User: What surface does this 80-residue minibinder cover on its target, a flavin reductase family protein?

Target: MTTTSLQPVHQAATADAVGADAILRRTLRRHASGITVITVPGPAGFTATSFTSVSLDPALVSFCLGATASTAAAVRRAERFAVHLLGAENTDLARQFARSGIDRFEGVRYRREDDGLPVLTDAPAWLTARVVSLQRLGDHFLVVGQVDAGDVRQEAPGLVHHAGEFAEVSRLT

Starting binder: GDYDLDSPFGFEDGAEYQARFAKMKQRIIELHKKNPNMSAKDFVKLAKKEFPKPEDKELLDNVIDYLAYEYEPFLALAGL

Predicted structure:
């Protein structure tokens, strides 16, 4: 059973000098985030920088999705999702899954699992997970899934977002 | 799309989509206020008549789905 109804946190604009949402934006601009594409049956998918691990035992991962996002209905109904850990060669894929009003799967190589879950074959690493929790928190859903499959197909520098730019991971020397 | 690259969530959809969503949401809430006793099923039919353009169809479905889970007057729409 999922709780779908937390009262939305009102972050109303006030006469205060700086709101908490502006603080969050400003400070997280310094945070480097890995870029993923998340897919669900439909097919539907979106680019996310909120993906992270939650637990090893059981193996849990999470992501967030805006409650008003174009993919929200598909994600809310999904029993499973796939996560694609993008590499530096996948910037066009990351951009495509962030656009609105297009067929995000146009020209994209993917397979469908028996439940219709798309798994993108151009990503260097992927995993699939079964949804175990979906929770409305403020203006986003937090989705937690238990990992059931995955693979690393090639070693590639990770694609990241930092300070408004796409970047790739490299060693410090 | 005009991505908000300075938001931790700015890759989900562009700003134009979010503006259209907000505008349609407000109009659907106002339509419901004018028809407060209409059944959920009949209200969805009415909303579809208010937004008949093909380019609005997917957005309307998204707005109705959002309201059905997020806004108490619309909870009867969940699952339609």
């Amino acid at each position: 059973m999922t709780t779908t109804s937390l009262q939305p946190v009102h972050q109303a604009a006030t006469a205060d000098a700086v709101g908490a949402d502006a603080i969050l934006r400003r400070t997280l601009r310094r945070h480097a985030s890995g870029i993923t594409v998340i897919t669900v049956p439909g097919p539907a998918g979106f680019t996310a920088t909120s993906f992270t691990s939650v637990s090893l035992d059981p193996a849990l991962v999470s992501f967030c999705l805006g409650a008003t996002a174009s993919t929200a209905a598909a994600v809310r109904r999904a029993e499973r999702f796939a996560v694609h850990l993008l590499g530096a060669e996948n910037t066009d894929l990351a951009r495509q899954f962030a656009r609105s009003g297009i067929d995000r799967f146009e020209g994209v190589r993917y397979r469908r699992e028996d439940d219709g879950l798309p798994v993108l074959t151009d990503a260097p690493a992927w995993l699939t997970a079964r949804v175990v929790s979906l929770q409305r928190l403020g203006d986003h859903f937090l989705v937690v899934g238990q990992v059931d499959a995955g693979d690393v197909r090639q070693e590639a520098p990770g694609l990241v977002h930092h300070a408004g730019e796409f970047a790739e991971v490299s060693r410090l020397t | 799309g005009d991505y908000d690259l300075d938001s931790p969530f700015g890759f989900e959809d562009g700003a134009e989509y979010q503006a259209r969503f907000a505008k349609m949401k407000q109009r659907i809430i106002e339509l419901h206020k004018k028809n407060p006793n209409m059944s959920a099923k009949d209200f969805v039919k009415l909303a579809k008549k208010e937004f008949p353009k093909p380019e609005d169809k997917e957005l309307l479905d998204n707005v109705i789905d959002y309201l059905a889970y997020e806004y108490e007057p619309f909870l009867a729409l969940a699952g339609l």

Model: It covers a largely nonpolar patch around target Ala98, His161 and Phe166, the loop from Ala67 to Ser70, and several arginines. All structures and outcomes here are computed rather than measured, so real binding may differ. Each trial makes swaps in the parent, the best binder so far, and is compared with it.

User: The first trial puts aspartate in place of Phe9, which rests against target His140. What is the predicted effect on binding?

Model: Negative. No reliable binding pose emerges, possibly because a small charged group cannot replace the ring's packing.

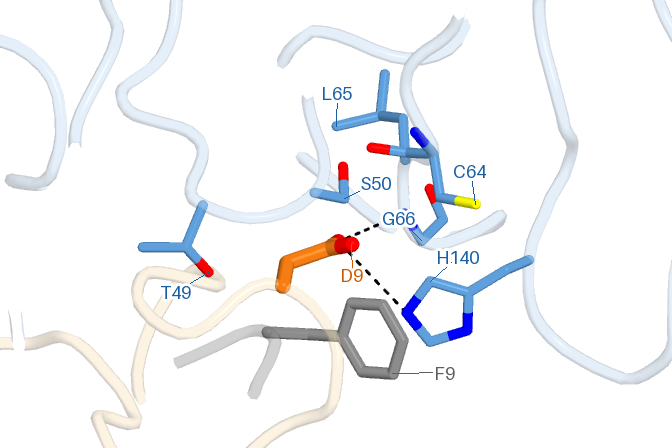
Aspartate (orange) in place of Phe9 (gray), with target residues including Cys64 and His140 in blue. These views use one predicted model apiece and draw its polar contacts as dashes; the text follows the consensus of the predictions, so the two can differ.

User: Binder Leu5 touches target Gly164 and makes a backbone hydrogen bond to His161. Does phenylalanine in its place disrupt association?

Model: No, predicted association is about the same, so the parent stays. The bond remains and the ring lies along target His161, Gly164, Glu165 and Phe166, without evident benefit.

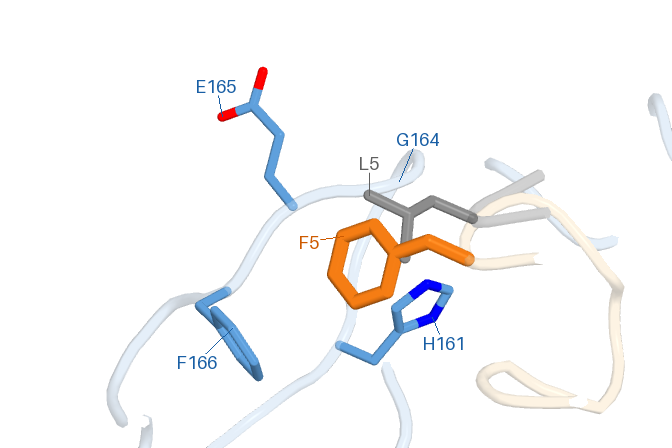
Phenylalanine in place of Leu5, with target His161, Gly164, Glu165 and Phe166.

User: Binder Asp13 bonds to target Ser70, Ser100 and Arg104, while binder Phe21 and Tyr69 touch target Thr68 and Arg76. With histidine, threonine and glutamine in their respective places, is binding tighter or looser?

Model: Far looser in the prediction, with no dependable pose. Losing the aspartate's bonds may matter, but the swaps cannot be separated.

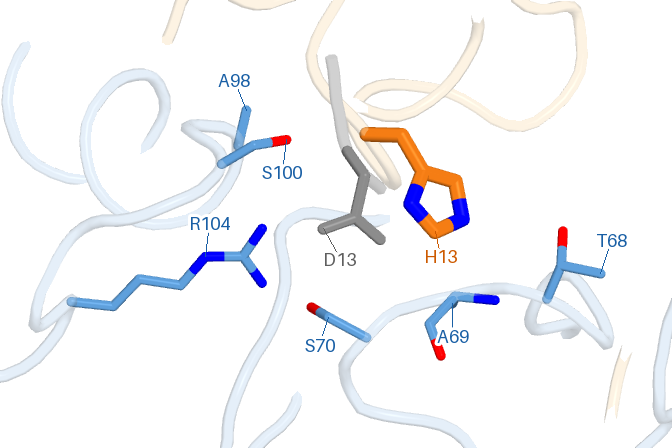
Histidine in place of Asp13, with target Ser70, Ser100 and Arg104.

User: Does affinity improve with leucine in place of Glu12, isoleucine in place of Tyr17 and asparagine in place of Gln18? On the target, the glutamate hydrogen-bonds to Gly66 and His140, the tyrosine covers Ala69, Ser70 and Ser100, and the glutamine bonds to Thr68.

Model: No, predicted affinity drops sharply, and the binder's placement becomes uncertain. Together the swaps probably weaken its hold on the target loop.

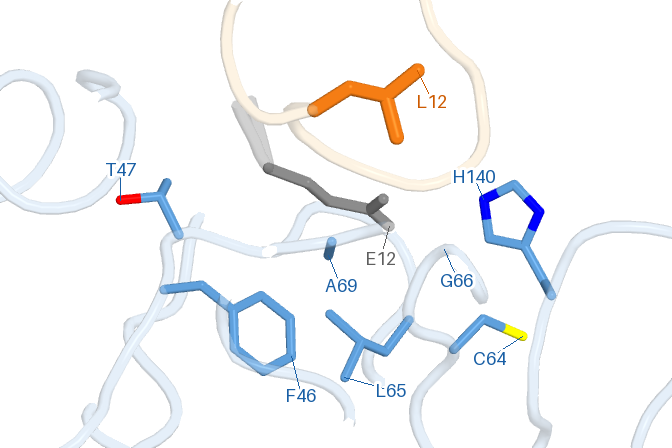
Leucine in place of Glu12, with target Gly66, Ala69 and His140.

User: Binder Tyr3 lies against target Ala98 and Arg99, and binder Phe21 against target Thr68. What is the effect of arginine and asparagine in their respective places?

Model: Negative for modelled binding. The arginine finds no lasting partner, while the asparagine hydrogen-bonds to target Thr68. The binder shifts, gaining some contacts but losing bonds to target Arg25 and His140, which may contribute.

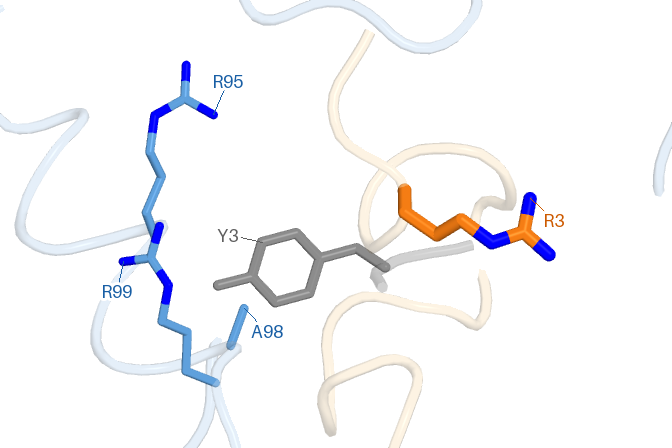
Arginine in place of Tyr3, with target Arg95, Ala98 and Arg99.

User: Binder Phe11 nestles among target Thr47, Thr49, Ala98, His161 and Phe166, and binder Glu70 pairs with target Arg136. Do threonine in place of Phe11 and aspartate in place of Glu70 disrupt association?

Model: Yes, predicted association weakens. The aspartate keeps the salt bridge. Threonine bonds to the backbone of target Thr47 but misses Thr49, His161 and Phe166, so lost packing is the likelier cause.

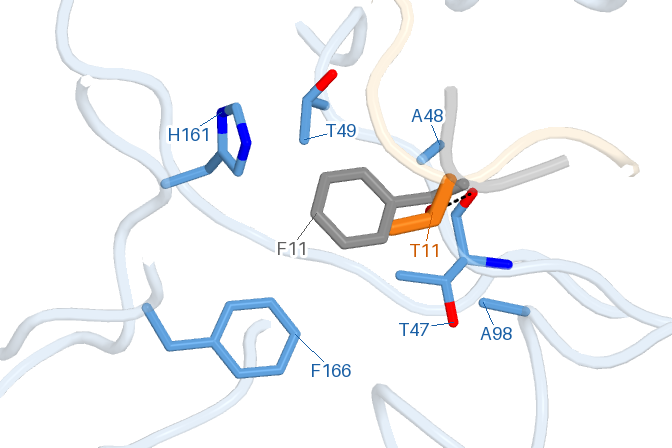
Threonine in place of Phe11, with target Thr47, Ala98, His161 and Phe166.

User: Binder Asp6 and Asp13 form salt bridges with target Arg29 and Arg104. With glutamine in place of each, is binding tighter or looser?

Model: Looser, as modelled. The glutamines hydrogen-bond to target Arg29, Ser70 and Ser100, but both salt bridges disappear, suggesting that charge matters at one or both positions.

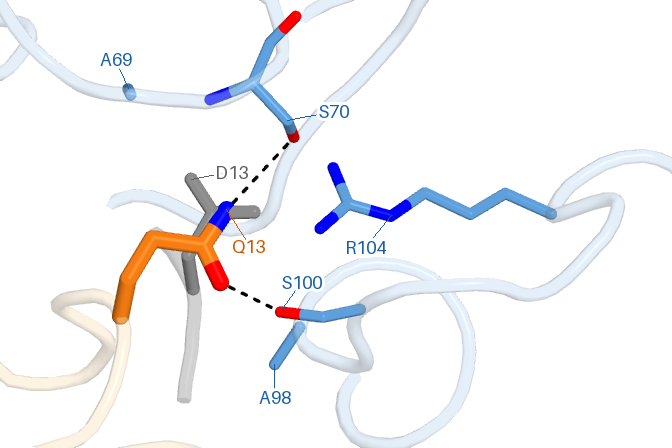
Glutamine in place of Asp13, with target Ser70, Ser100 and Arg104.

User: Does phenylalanine in place of Asp65 improve affinity? That aspartate, in the binder's third helix, touches target Ala73 and pairs with Arg76.

Model: Yes, predicted affinity improves, and this becomes the parent. The ring settles against target Ala72, Arg76 and Phe141, while binder Asp61 gains a salt bridge to target Arg77. Nonpolar packing and nearby adjustments apparently outweigh the lost charge pair.

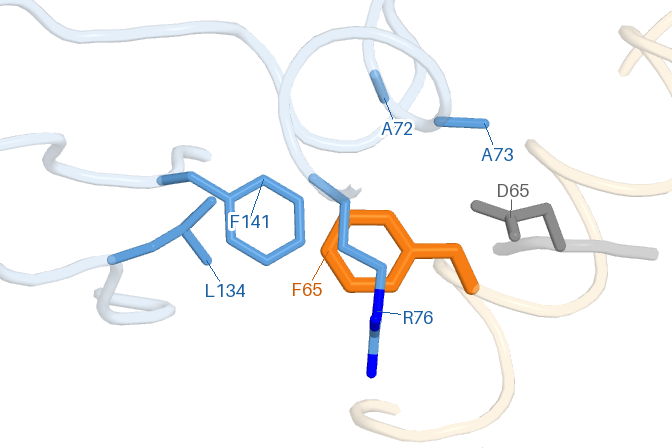
Phenylalanine in place of Asp65, with target Ala72, Arg76 and Phe141.

User: What is the effect of leucine in place of Asp13, the loop residue bonded to target Ser70, Ser100 and Arg104?

Model: Strongly negative for predicted binding. Leucine touches target Ala69 and Ser70 but makes none of those bonds. This lone swap suggests that the site needs the carboxylate's polar network.

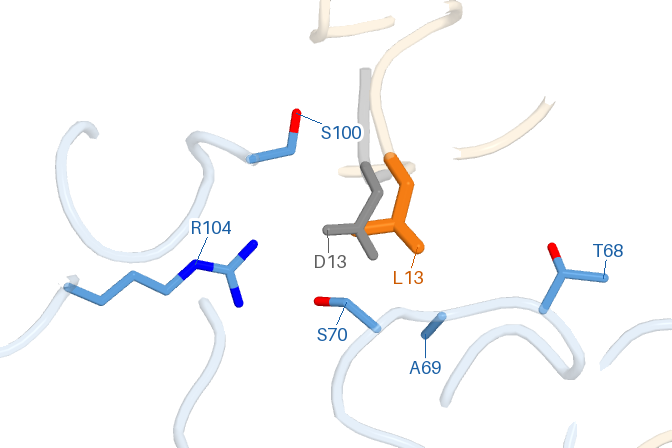
Leucine in place of Asp13, with target Ala69, Ser70 and Arg104.

User: Do phenylalanine in place of Leu5 and lysine in place of Leu46 disrupt association? The first leucine's backbone bonds to target His161; the other, in the second helix, has no stable target contact.

Model: No, predicted association is promoted, and both swaps carry forward. The ring again spans target His161 and Gly164 to Phe166, while the lysine stays off the interface. Phenylalanine alone is neutral in the earlier parent, so the contacts leave the source of the gain unclear.

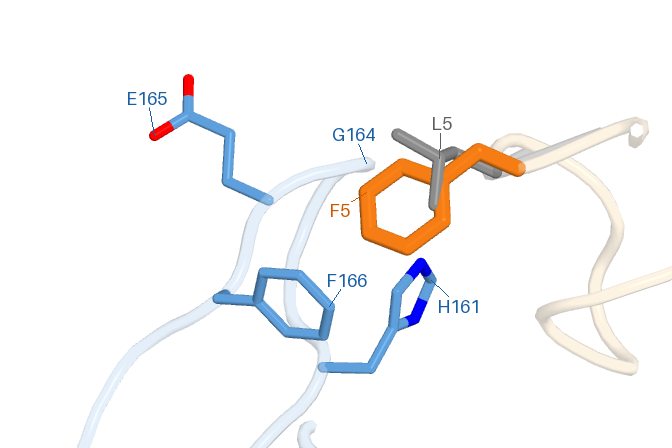
Phenylalanine in place of Leu5, beside target His161, Glu165 and Phe166.

User: Binder Phe5 and Phe11 both meet target His161 and Phe166, and binder Phe65 covers the patch around target Phe141. With proline, methionine and aspartate in their respective places, is binding tighter or looser?

Model: Much looser, by prediction. Proline only grazes the target and has no backbone hydrogen to donate. Methionine misses target Ile35 and Thr49, and aspartate regains the Arg76 salt bridge but leaves Phe141. The losses plausibly add up.

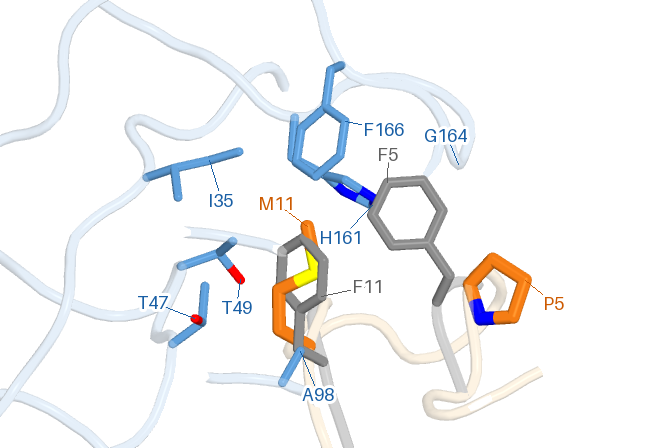
Methionine in place of Phe11 and proline in place of Phe5, with target Ile35, His161 and Phe166.

User: Does affinity improve with leucine in place of Phe21, which touches target Thr68, and glutamine in place of Glu70, which pairs with target Arg136?

Model: No, expected affinity falls steeply. Leucine still reaches target Thr68, but glutamine leaves Arg136 and merely brushes Gly138 and Asp139. The broken salt bridge may be responsible, along with hydrogen bonds lost by binder Glu12 and Gln18.

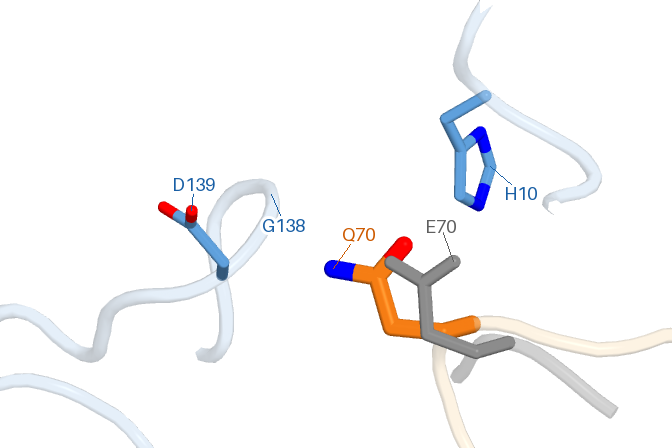
Glutamine in place of Glu70, with the old binder overlaid on the new pose, near target His10, Gly138 and Asp139.

User: What is the effect of tyrosine in place of Phe9, glutamine in place of Glu58 and aspartate in place of Asn62? On the target, the ring touches Cys64 and His140, the glutamate pairs with Arg77, and the asparagine bonds to the backbone of Ser70 and Ala73.

Model: Strongly negative in the prediction, leaving no trustworthy pose to explain it. An added hydroxyl, altered charges or a lost hydrogen-bond donor could each contribute.

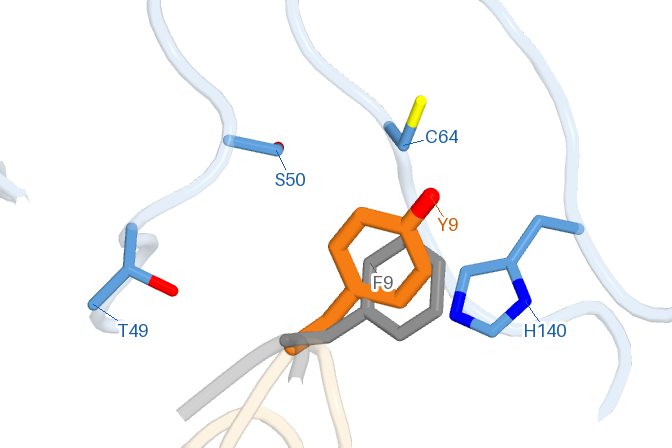
Tyrosine in place of Phe9, with target Thr49, Cys64 and His140.

User: Binder Asp2 pairs with target Arg99, and binder Tyr69 leans on target Arg136 and Phe141. Do tryptophan and threonine in their respective places disrupt association?

Model: Yes, modelled association weakens. Threonine keeps both neighbours and hydrogen-bonds to target Arg136, whereas tryptophan makes no lasting contact, pointing tentatively to the lost salt bridge.

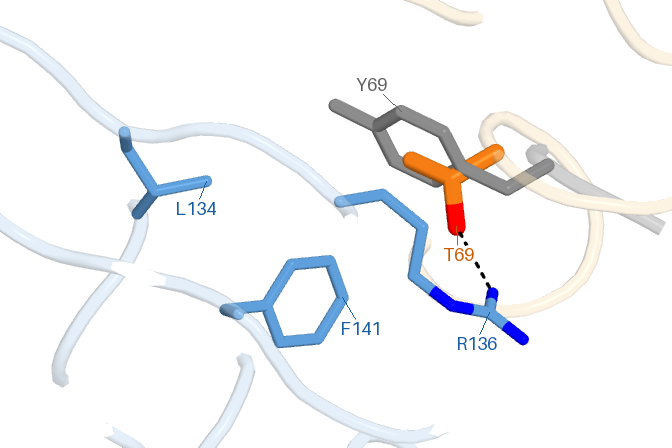
Threonine in place of Tyr69, with target Leu134, Arg136 and Phe141.

User: Is binding tighter or looser with glutamate in place of Leu75, arginine in place of Ala78 and methionine in place of Leu80? Of these tail residues, only Leu80 holds the target, through a backbone bond to Arg76.

Model: Tighter, as predicted, and all three swaps join the parent. The glutamate has no settled contact and the others only skim target Arg76, so the contacts do not explain the gain.

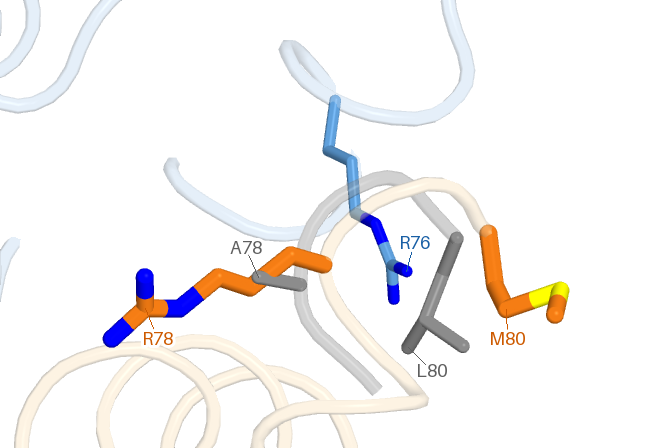
Methionine in place of Leu80 and arginine in place of Ala78, with target Arg76.

User: Does affinity improve with histidine in place of Phe65, valine in place of Leu77 and glutamate in place of Met80? The ring meets target Ala72, Arg76 and Phe141, the leucine has no steady partner, and the methionine grazes target Arg76.

Model: No, computed affinity drops greatly. Histidine and the glutamate's backbone hydrogen-bond to target Arg76, and valine stays unengaged. Lost packing against target Ala72 and Phe141 is a plausible cause.

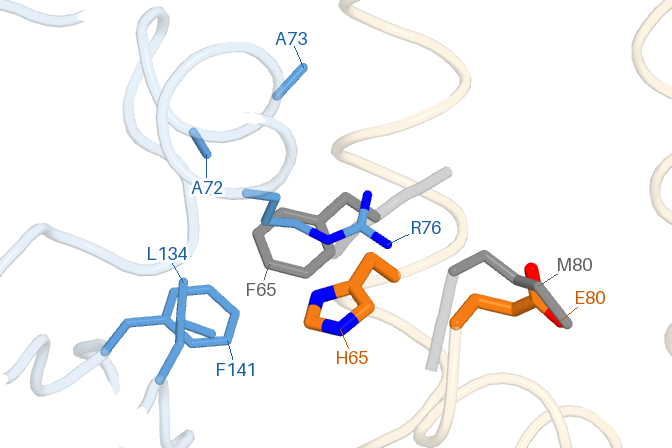
Histidine in place of Phe65 and glutamate in place of Met80, with target Ala72, Arg76 and Phe141.

User: Which design is best overall?

Model: The one carrying Phe5, Lys46, Phe65, Glu75, Arg78 and Met80. Its interface is confidently modelled, and it is predicted to bind far better than the start.

Final binder: GDYDFDSPFGFEDGAEYQARFAKMKQRIIELHKKNPNMSAKDFVKKAKKEFPKPEDKELLDNVIFYLAYEYEPFEALRGM

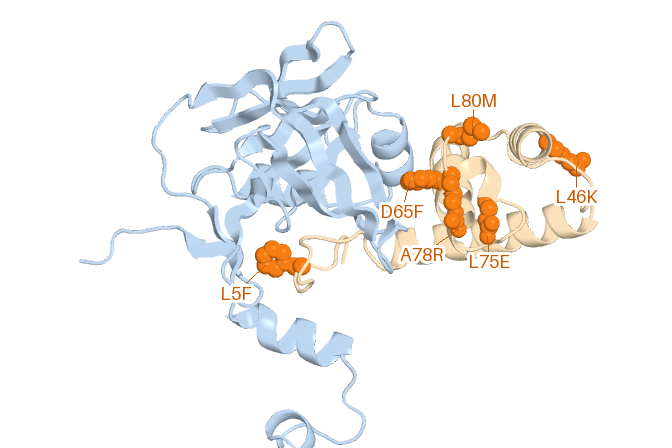
The final complex, with the target pale blue, the binder pale orange and side chains that differ from the start as orange spheres.

User: What does this target want from a binder?

Model: The predictions favor phenylalanine at binder position 9, against target His140, and at 65, against target Phe141, plus aspartate at 13 for target Ser70, Ser100 and Arg104. Single swaps support all three.

Combined swaps suggest, less firmly, phenylalanines at binder positions 5 and 11 around target His161 and Phe166, and acidic side chains at 2, 6 and 70 facing target Arg99, Arg29 and Arg136.

The predictions disfavor making those rings smaller or more polar, and neutralizing those acids. Still, not every arginine needs an acidic partner: beside target Arg76, where nonpolar surface is within reach, a ring fares better.